# Design review of a minibinder against a DUF3828 domain-containing protein

The starting design is a 64-residue minibinder that meets its target, a DUF3828 domain-containing protein, through two helices. All structures and binding effects described here are inferred by computation, not measured.

Target sequence: MKKSIGLLLLLTLPFLSPAQNLTADKGAAMLKTFYTAYISLSSGENADLEASEAKLLALRRKYCTPACLKQFKILVEETDGDPIIKAQDSYKELIKTLVIKKDLKKPNRYAVSYIDLQGTHEKTTIYVTLIEQSGALKIAHLE

Starting design: MSIRNFRFNFKNHPPRNIDEMKEAVRYIAEVLRYMLEEGEISRPQYARLRFLLRRLAAFLAELR

Predicted complex (target, then binder):
């Protein structure tokens, strides 16, 4: 972590760009809230596995459509990992590298990315499609 | 400390019901964390094993 401070600062410069106004976008704001909580709860540093699993389920039920909850179960079976983060584990420092960009190629799709600076240094990207249901934004599809 | 010196002493019998299975999952999660802290397994190994344990915990939560 300490040796990666310079790299982290370089990776955060695009997040501060005026051309990427993430704070004005309701979808980006919702995904920032959701992924911040999800990464923290899925951390392998959490001692109480049952408590964290219950909170993760509650978080998925709050933010995901029923179709996305079904997709989640299928993807876990197919990939043997958590499709929301595309990994088997997380840790809280990943939140510092979290970037959320609206995908200009597809309506209501966002690219959610993070970088494992304590491991592979590879960027992980999850494409998330949002839909509005009863005045609330929900996650409808993961890729 | 090696994994050989860390004895698995949960109970003298296998889990007999869902509650005891949940207790076993909790205990195994603690053992995995201890092994990671002691350097007996790597972080990728810990992540894989912990995720399998997460899947078991989720399955048990669906049972009565």

Binder helix 2 supplies most of the interface. Its F51 lies against target V76, D80, G81, D82 and Q88, while its Y46 and R50 hydrogen-bond to the target's loop backbone at G44 and N46, respectively. Binder R54 forms salt bridges with target E53 and D82, and binder R55 with target E77 and D80. From helix 1, R26 pairs with target E50, A29 touches target L49, and R33 bonds to the backbone of target E45.

Each mutant is compared with the reference, the best design up to that point. Edits always name binder residues.

## The middle of helix 2 and the surface around target D80

The first mutant combines L52A and R55Y, and is predicted to weaken binding. In the reference, L52 only grazes target D80, whereas R55 rests on target V76 and pairs with E77 and D80. Tyrosine would replace a flexible cation with a neutral ring, but the mutant cannot be placed reliably, and neither edit can be singled out.

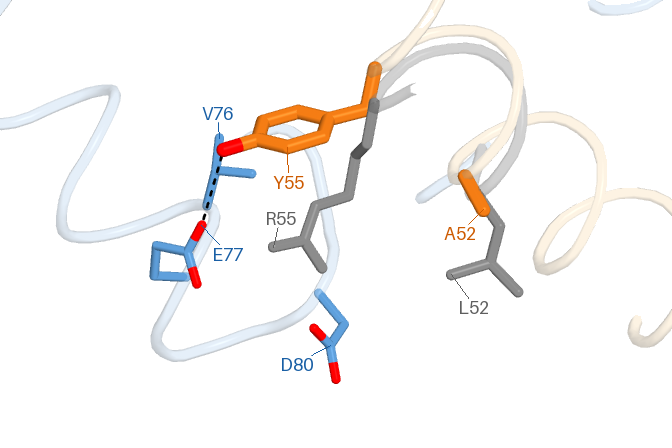
R55Y and L52A beside target V76, E77 and D80, with old side chains in gray, new ones in orange and target residues in blue. In every panel, a dashed line is a polar contact in that particular model; the description keeps to bonds found in a majority of the models.

R50Y with F51R is predicted to be severely damaging. The edits remove both the arginine that bonds to target N46's backbone and the ring that covers the target surface around G81. No dependable binding geometry emerges. Nearby acids might seem to invite arginine at binder position 51, but the site may need a flat, nonpolar face instead.

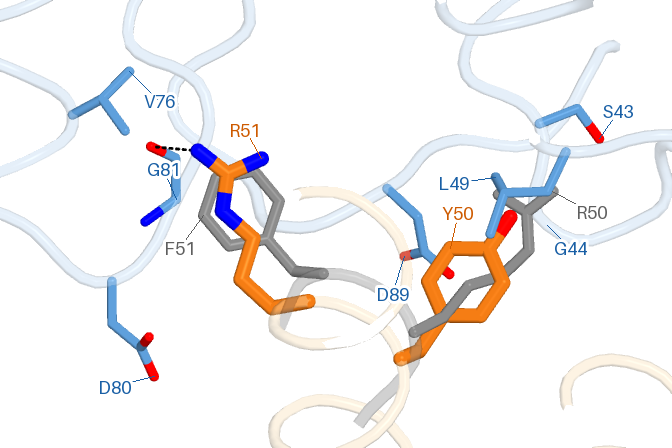
F51R and R50Y with target G44, L49, V76, D80, G81 and D89.

On its own, R55L is predicted to be tolerated, with no clear change in binding, so the reference stays. Leucine keeps the contact with target V76 and gives up the salt bridges to E77 and D80. Elsewhere, binder R50 gains contact with target L49, and binder A58 with target E53. The lost charge pairs appear either to contribute little or to be offset by this packing.

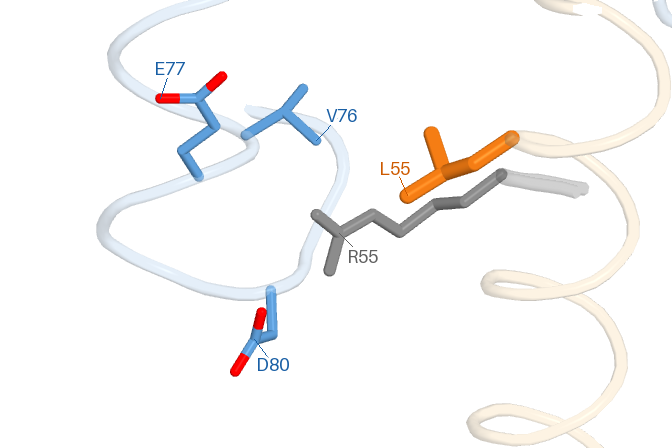
R55L next to target V76, E77 and D80.

Together, S2N and L52Q are predicted to strengthen binding, and this mutant becomes the reference. Binder position 2 lies in a loop and has no persistent target contact with either residue. Glutamine at 52 turns a glancing approach to target D80 into a hydrogen bond, and binder R50 adds a bond to the backbone of target G44. An amide suits a neighbouring carboxylate better than leucine does, a plausible explanation, although the edits are not tested separately.

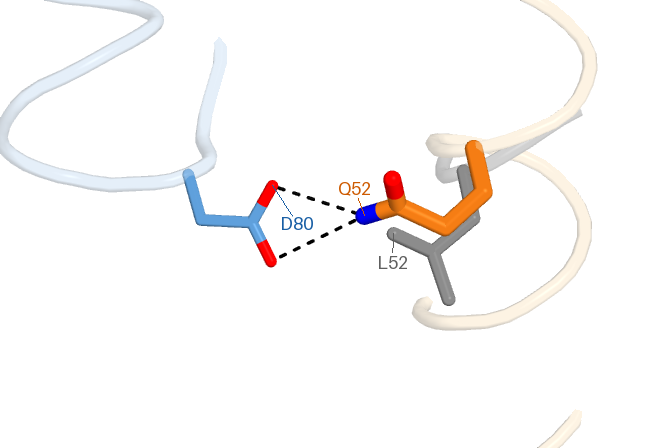
L52Q beside target D80.

## Helix 2 along the target's G44 loop

A mutant carrying A47R, R50K, F51V and L53F is predicted to weaken binding greatly. In the reference, these helix 2 positions meet target D89, the G44 loop, the G81 surface and L49, respectively. Valine would cover less than the phenyl ring, while the larger residues at 47 and 53 could crowd the interface. With no trustworthy placement for the mutant, these remain possibilities.

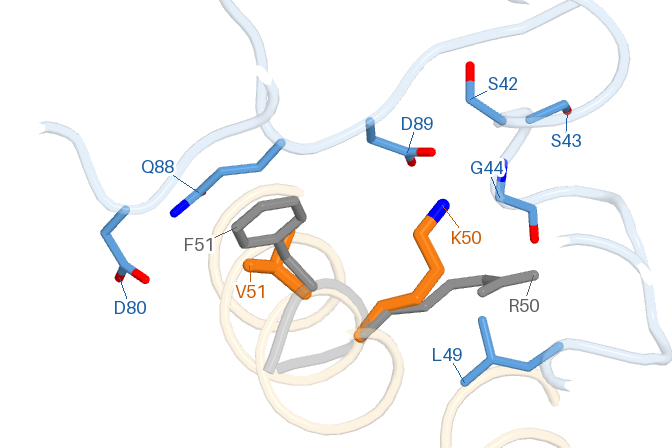
R50K and F51V, with the mutant overlaid on the reference pose, near target S42, S43, G44, L49, D80, Q88 and D89.

R50K alone is predicted to be damaging. Arginine bonds to the backbones of target G44 and N46 and lies against G44 and L49. Lysine still touches G44, but bonds instead to target S43's backbone and forms a salt bridge with D89. Keeping the charge seems insufficient: arginine's broad guanidinium group probably fits this loop better than a single ammonium tip.

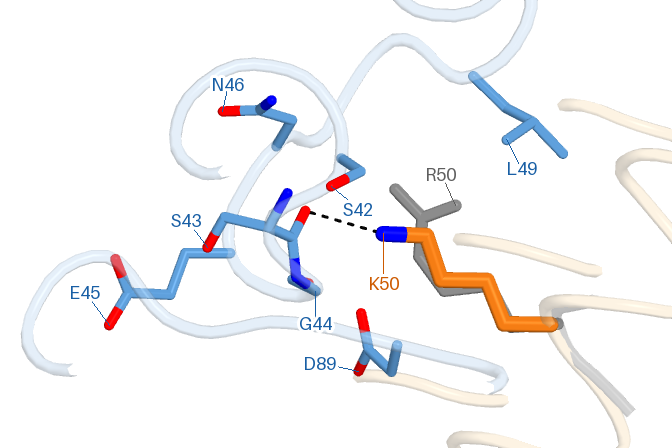
R50K with the target stretch from S42 to N46, plus L49 and D89.

## The target helix bearing E50 and E53

Combining K22S, R26M, R54H and A58R is predicted to weaken binding sharply. In the reference, helix 1 residues K22 and R26 pair with target E50, binder R54 pairs with target E53 and D82, and binder A58 sits against E53. Stripping those cations from an acidic surface is a likely cost, even with a new arginine at 58, but the mutant's position is too uncertain to confirm it.

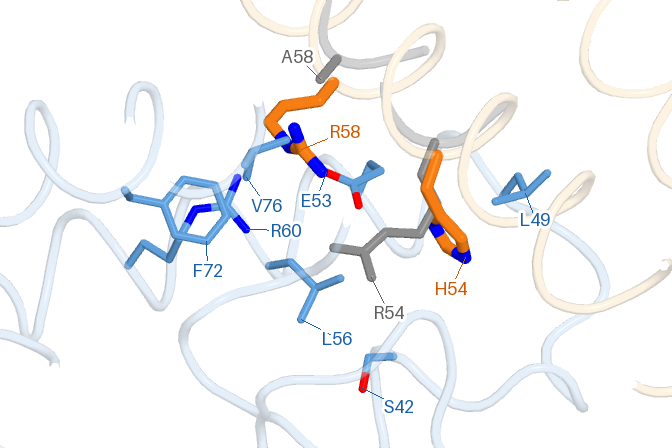
R54H and A58R among target L49, E53, L56, R60, F72 and V76.

The helix 2 edits R54K, R55K, A58I and E62S are jointly predicted to weaken binding. Binder K54 keeps the salt bridge to target E53 but not D82, and K55 keeps target D80 but not E77 or V76. I58 touches target E53 as alanine does, and S62 loses a faint contact with target K73. Binder K22's packing against target E50 and R50's bond to target G44 also disappear. Lysine's shorter reach may matter, though the cost cannot be assigned to one edit.

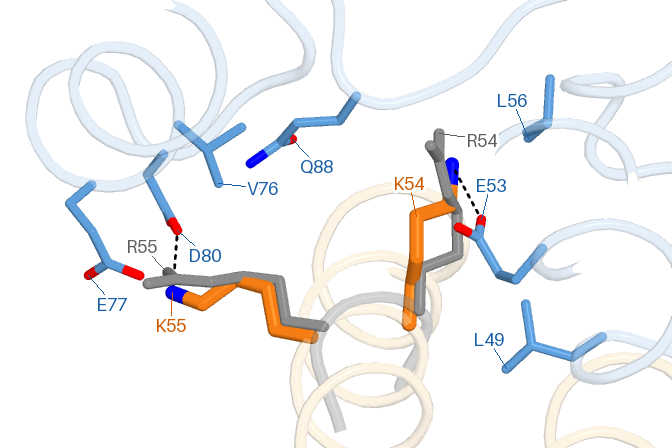
R54K and R55K with target L49, E53, V76, E77 and D80.

## Helix 2 facing target D80, Q88 and D89

R43M, R50G, F51W and R55S together are predicted to be highly damaging. Binder R43 only brushes target D89, but the other positions engage the target's G44 loop and the surface around D80. Glycine removes the loop-binding side chain and tends to destabilize helices, tryptophan may be too large, and serine offers little reach. The model settles on no convincing complex that could distinguish these causes.

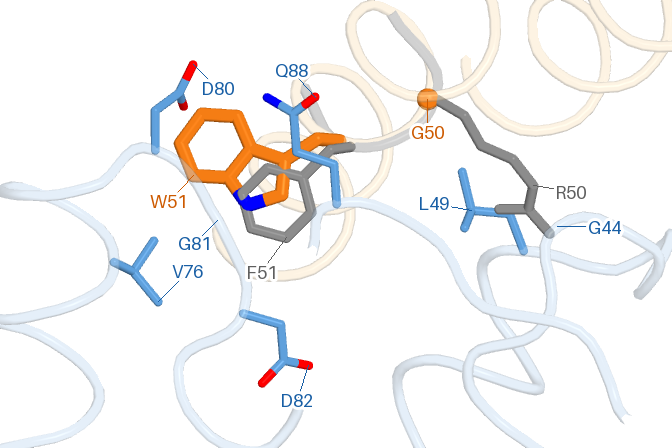
F51W and R50G, superimposed on the reference pose, with target G44, L49, V76, D80, G81, D82 and Q88.

A large loss of binding is also predicted for R50I, F51D, Q52E and R54Q. These edits remove the arginines serving the target's G44 loop, E53 and D82, and put carboxylates where a ring and an amide meet target D80. Charge repulsion is a reasonable inference, although the new contacts cannot be modelled with confidence.

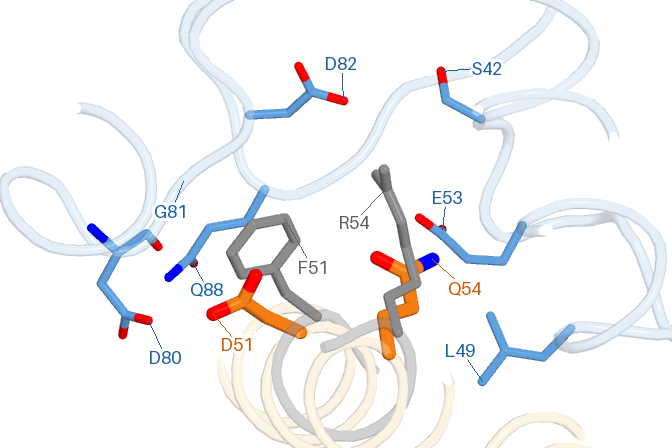
R54Q and F51D, laid over the reference pose, with target L49, E53, D80, G81, D82 and Q88.

R48H is predicted to leave binding essentially unchanged, and is not adopted here. Arginine scarcely reaches target Q88, whereas histidine lies against it and hydrogen-bonds to it, with a backbone bond as well. The richer contacts do not explain the flat result.

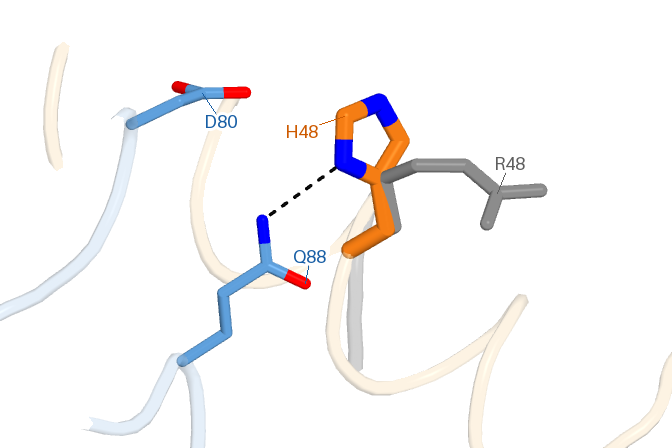
R48H near target D80 and Q88.

## Both helices around target L49 and E50

The single edit A57M is predicted to strengthen binding greatly, and it becomes part of the reference. Alanine at this helix 2 position makes no lasting target contact, while methionine reaches target L49 and E50. Its flexible, nonpolar chain probably fills unused space beside the leucine and the glutamate's hydrocarbon stem. That apparently outweighs the loss of binder K22's packing against target E50 and R50's bond to target G44.

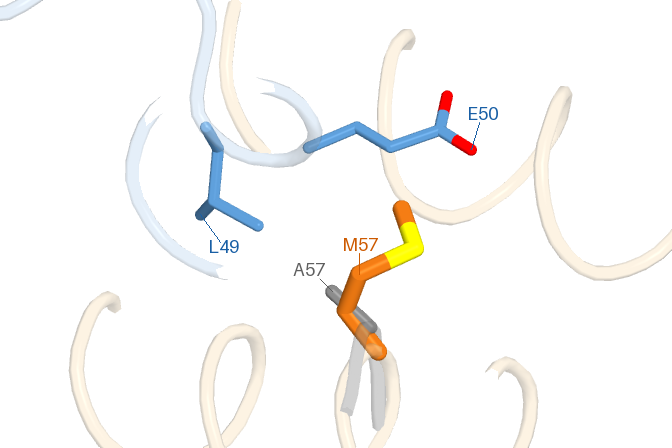
A57M beside target L49 and E50.

Against this reference, R54N is predicted to be severely damaging. Arginine lies along target L49 and E53 and forms salt bridges with E53 and D82, despite the nearby positive charge of target R60. Asparagine retains only packing with E53. Binder E62 also loses a salt bridge to target K73, while the K22 and R50 contacts lost with A57M return. Because the edit is isolated, it strongly suggests that position 54 needs a long cation.

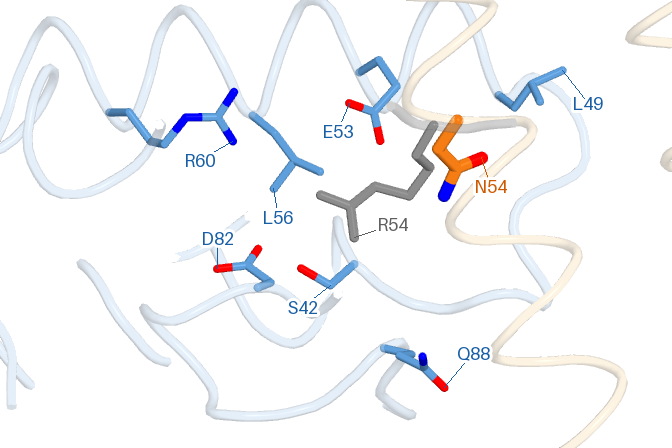
R54N among target L49, E53, L56, R60, D82 and Q88.

On helix 1, R33K is predicted to be tolerated without benefit, leaving the reference as it is. Arginine bonds to the backbones of target G44 and E45 and leans on E45, whereas lysine keeps only a marginal contact with E45. Unlike those of binder R50, these loop bonds appear dispensable.

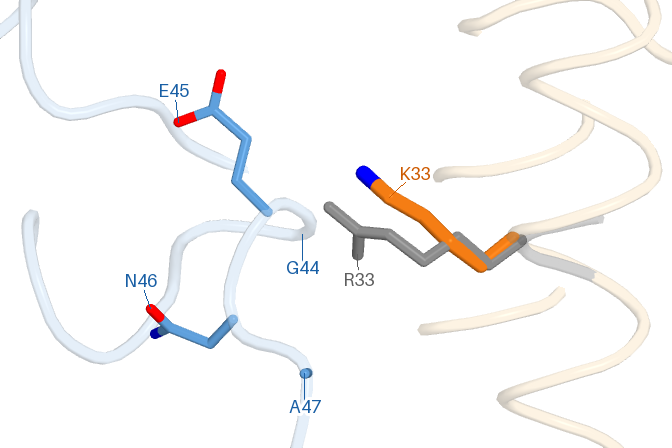
R33K beside target G44, E45, N46 and A47.

Pairing Q52N with L53W is predicted to weaken binding substantially. In the reference, Q52 bonds to target D80 and L53 just skims target L49. Asparagine may fall short of the carboxylate, and tryptophan may disturb the seating of helix 2. The mutant has no reliable docked arrangement, so the cause stays open.

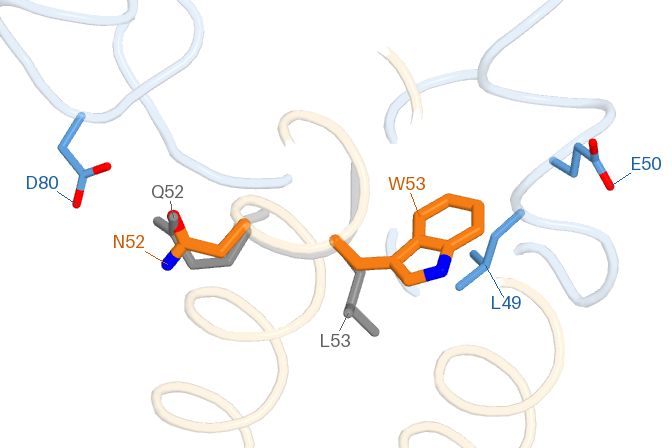
L53W and Q52N with target L49, E50 and D80.

The mutant with K22S, R26Q, R33S and R55F is predicted to be strongly damaging. Helix 1 loses its salt bridges to target E50, although Q26 bonds to the backbones of target A47, L49 and E50 and touches D48 and L49. Binder S33 lets go of the target loop, and F55 retains only target V76. Elsewhere, binder M57 gains target E53, R64 pairs with target E50, and R50 loses target L49. Since other edits at 33 and 55 are tolerated singly, the likelier causes are the lost helix 1 salt bridges or the cumulative drop in positive charge.

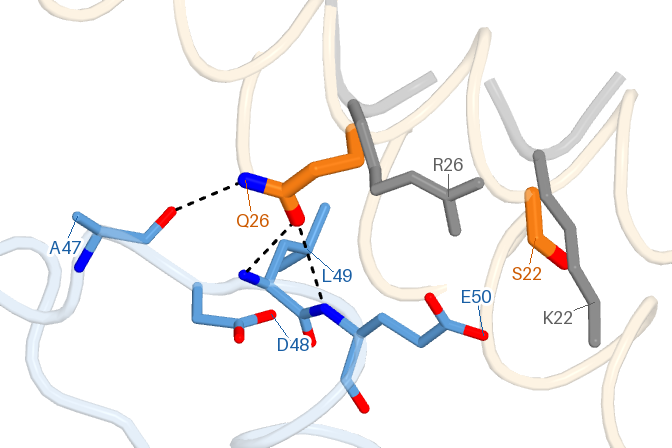
R26Q and K22S near target A47, D48, L49 and E50.

## Helix 2 from target Q88 to A54

N17T, R48H, R55K and A61I in combination are predicted to be advantageous, and all are carried forward. Binder loop position 17 has no steady contact before or after. H48 adds a hydrogen bond to the existing contact with target Q88, and K55 keeps target V76 and D80 while releasing E77. I61 reaches target E53 and A54, which alanine does not engage.

Nearby packing shifts too: binder R26 gains target E50, A29 gains target L49 and M57 gains target E53, while binder R50 and M57 leave L49. As R48H alone is neutral in an earlier reference, the longer nonpolar surface provided by I61 is an attractive explanation, but no mutant isolates it.

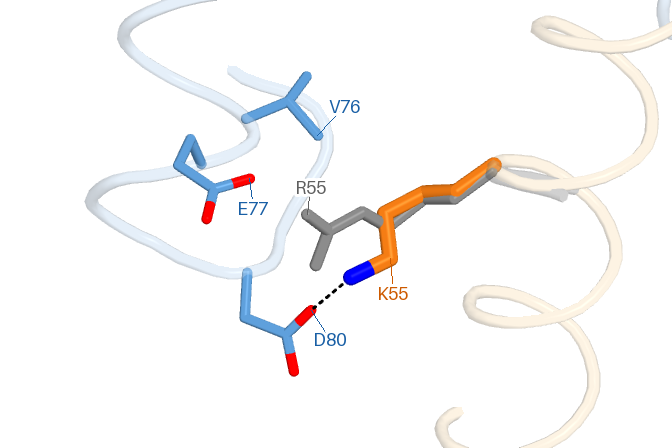
R55K beside target V76, E77 and D80.

## The whole interface

This last mutant is the best design overall. It carries S2N, N17T, R48H, L52Q, R55K, A57M and A61I, has a confidently modelled interface, and is predicted to bind far more strongly than the starting design.

Final design: MNIRNFRFNFKNHPPRTIDEMKEAVRYIAEVLRYMLEEGEISRPQYAHLRFQLRKLMAFLIELR

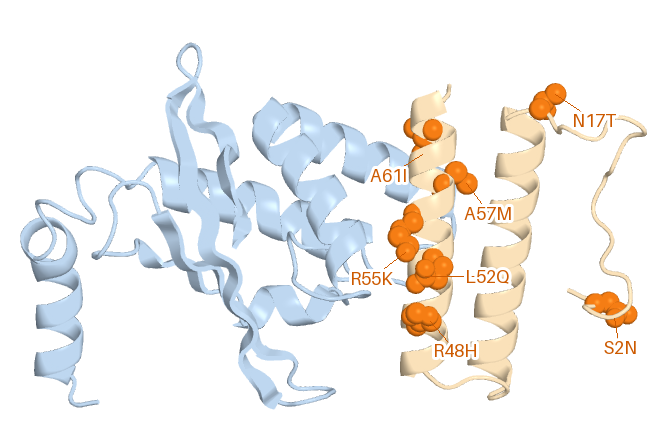
The final complex, with the target in pale blue, the binder in pale orange and side chains that differ from the start as orange spheres.

The predictions favor a binder that meets this acidic surface with well-placed arginines and extends nonpolar packing along helix 2. Single edits give the clearest support to binder R54 between target E53 and D82, R50 against the target's G44 loop, and M57 beside target E50. Combined edits suggest, less firmly, keeping phenylalanine at binder position 51, a hydrogen-bonding glutamine at 52, a nonpolar residue such as isoleucine at 61, and cations at 22 and 26 facing target E50.

Binder positions 33, 48 and 55 each tolerate a substitution and look like the places with room to vary. The predictions disfavor lysine at 50 and a short, neutral residue at 54. With less certainty about the individual causes, they also argue against bulky aromatics at 53, acids facing target D80 and D82, and removing several positive charges at once.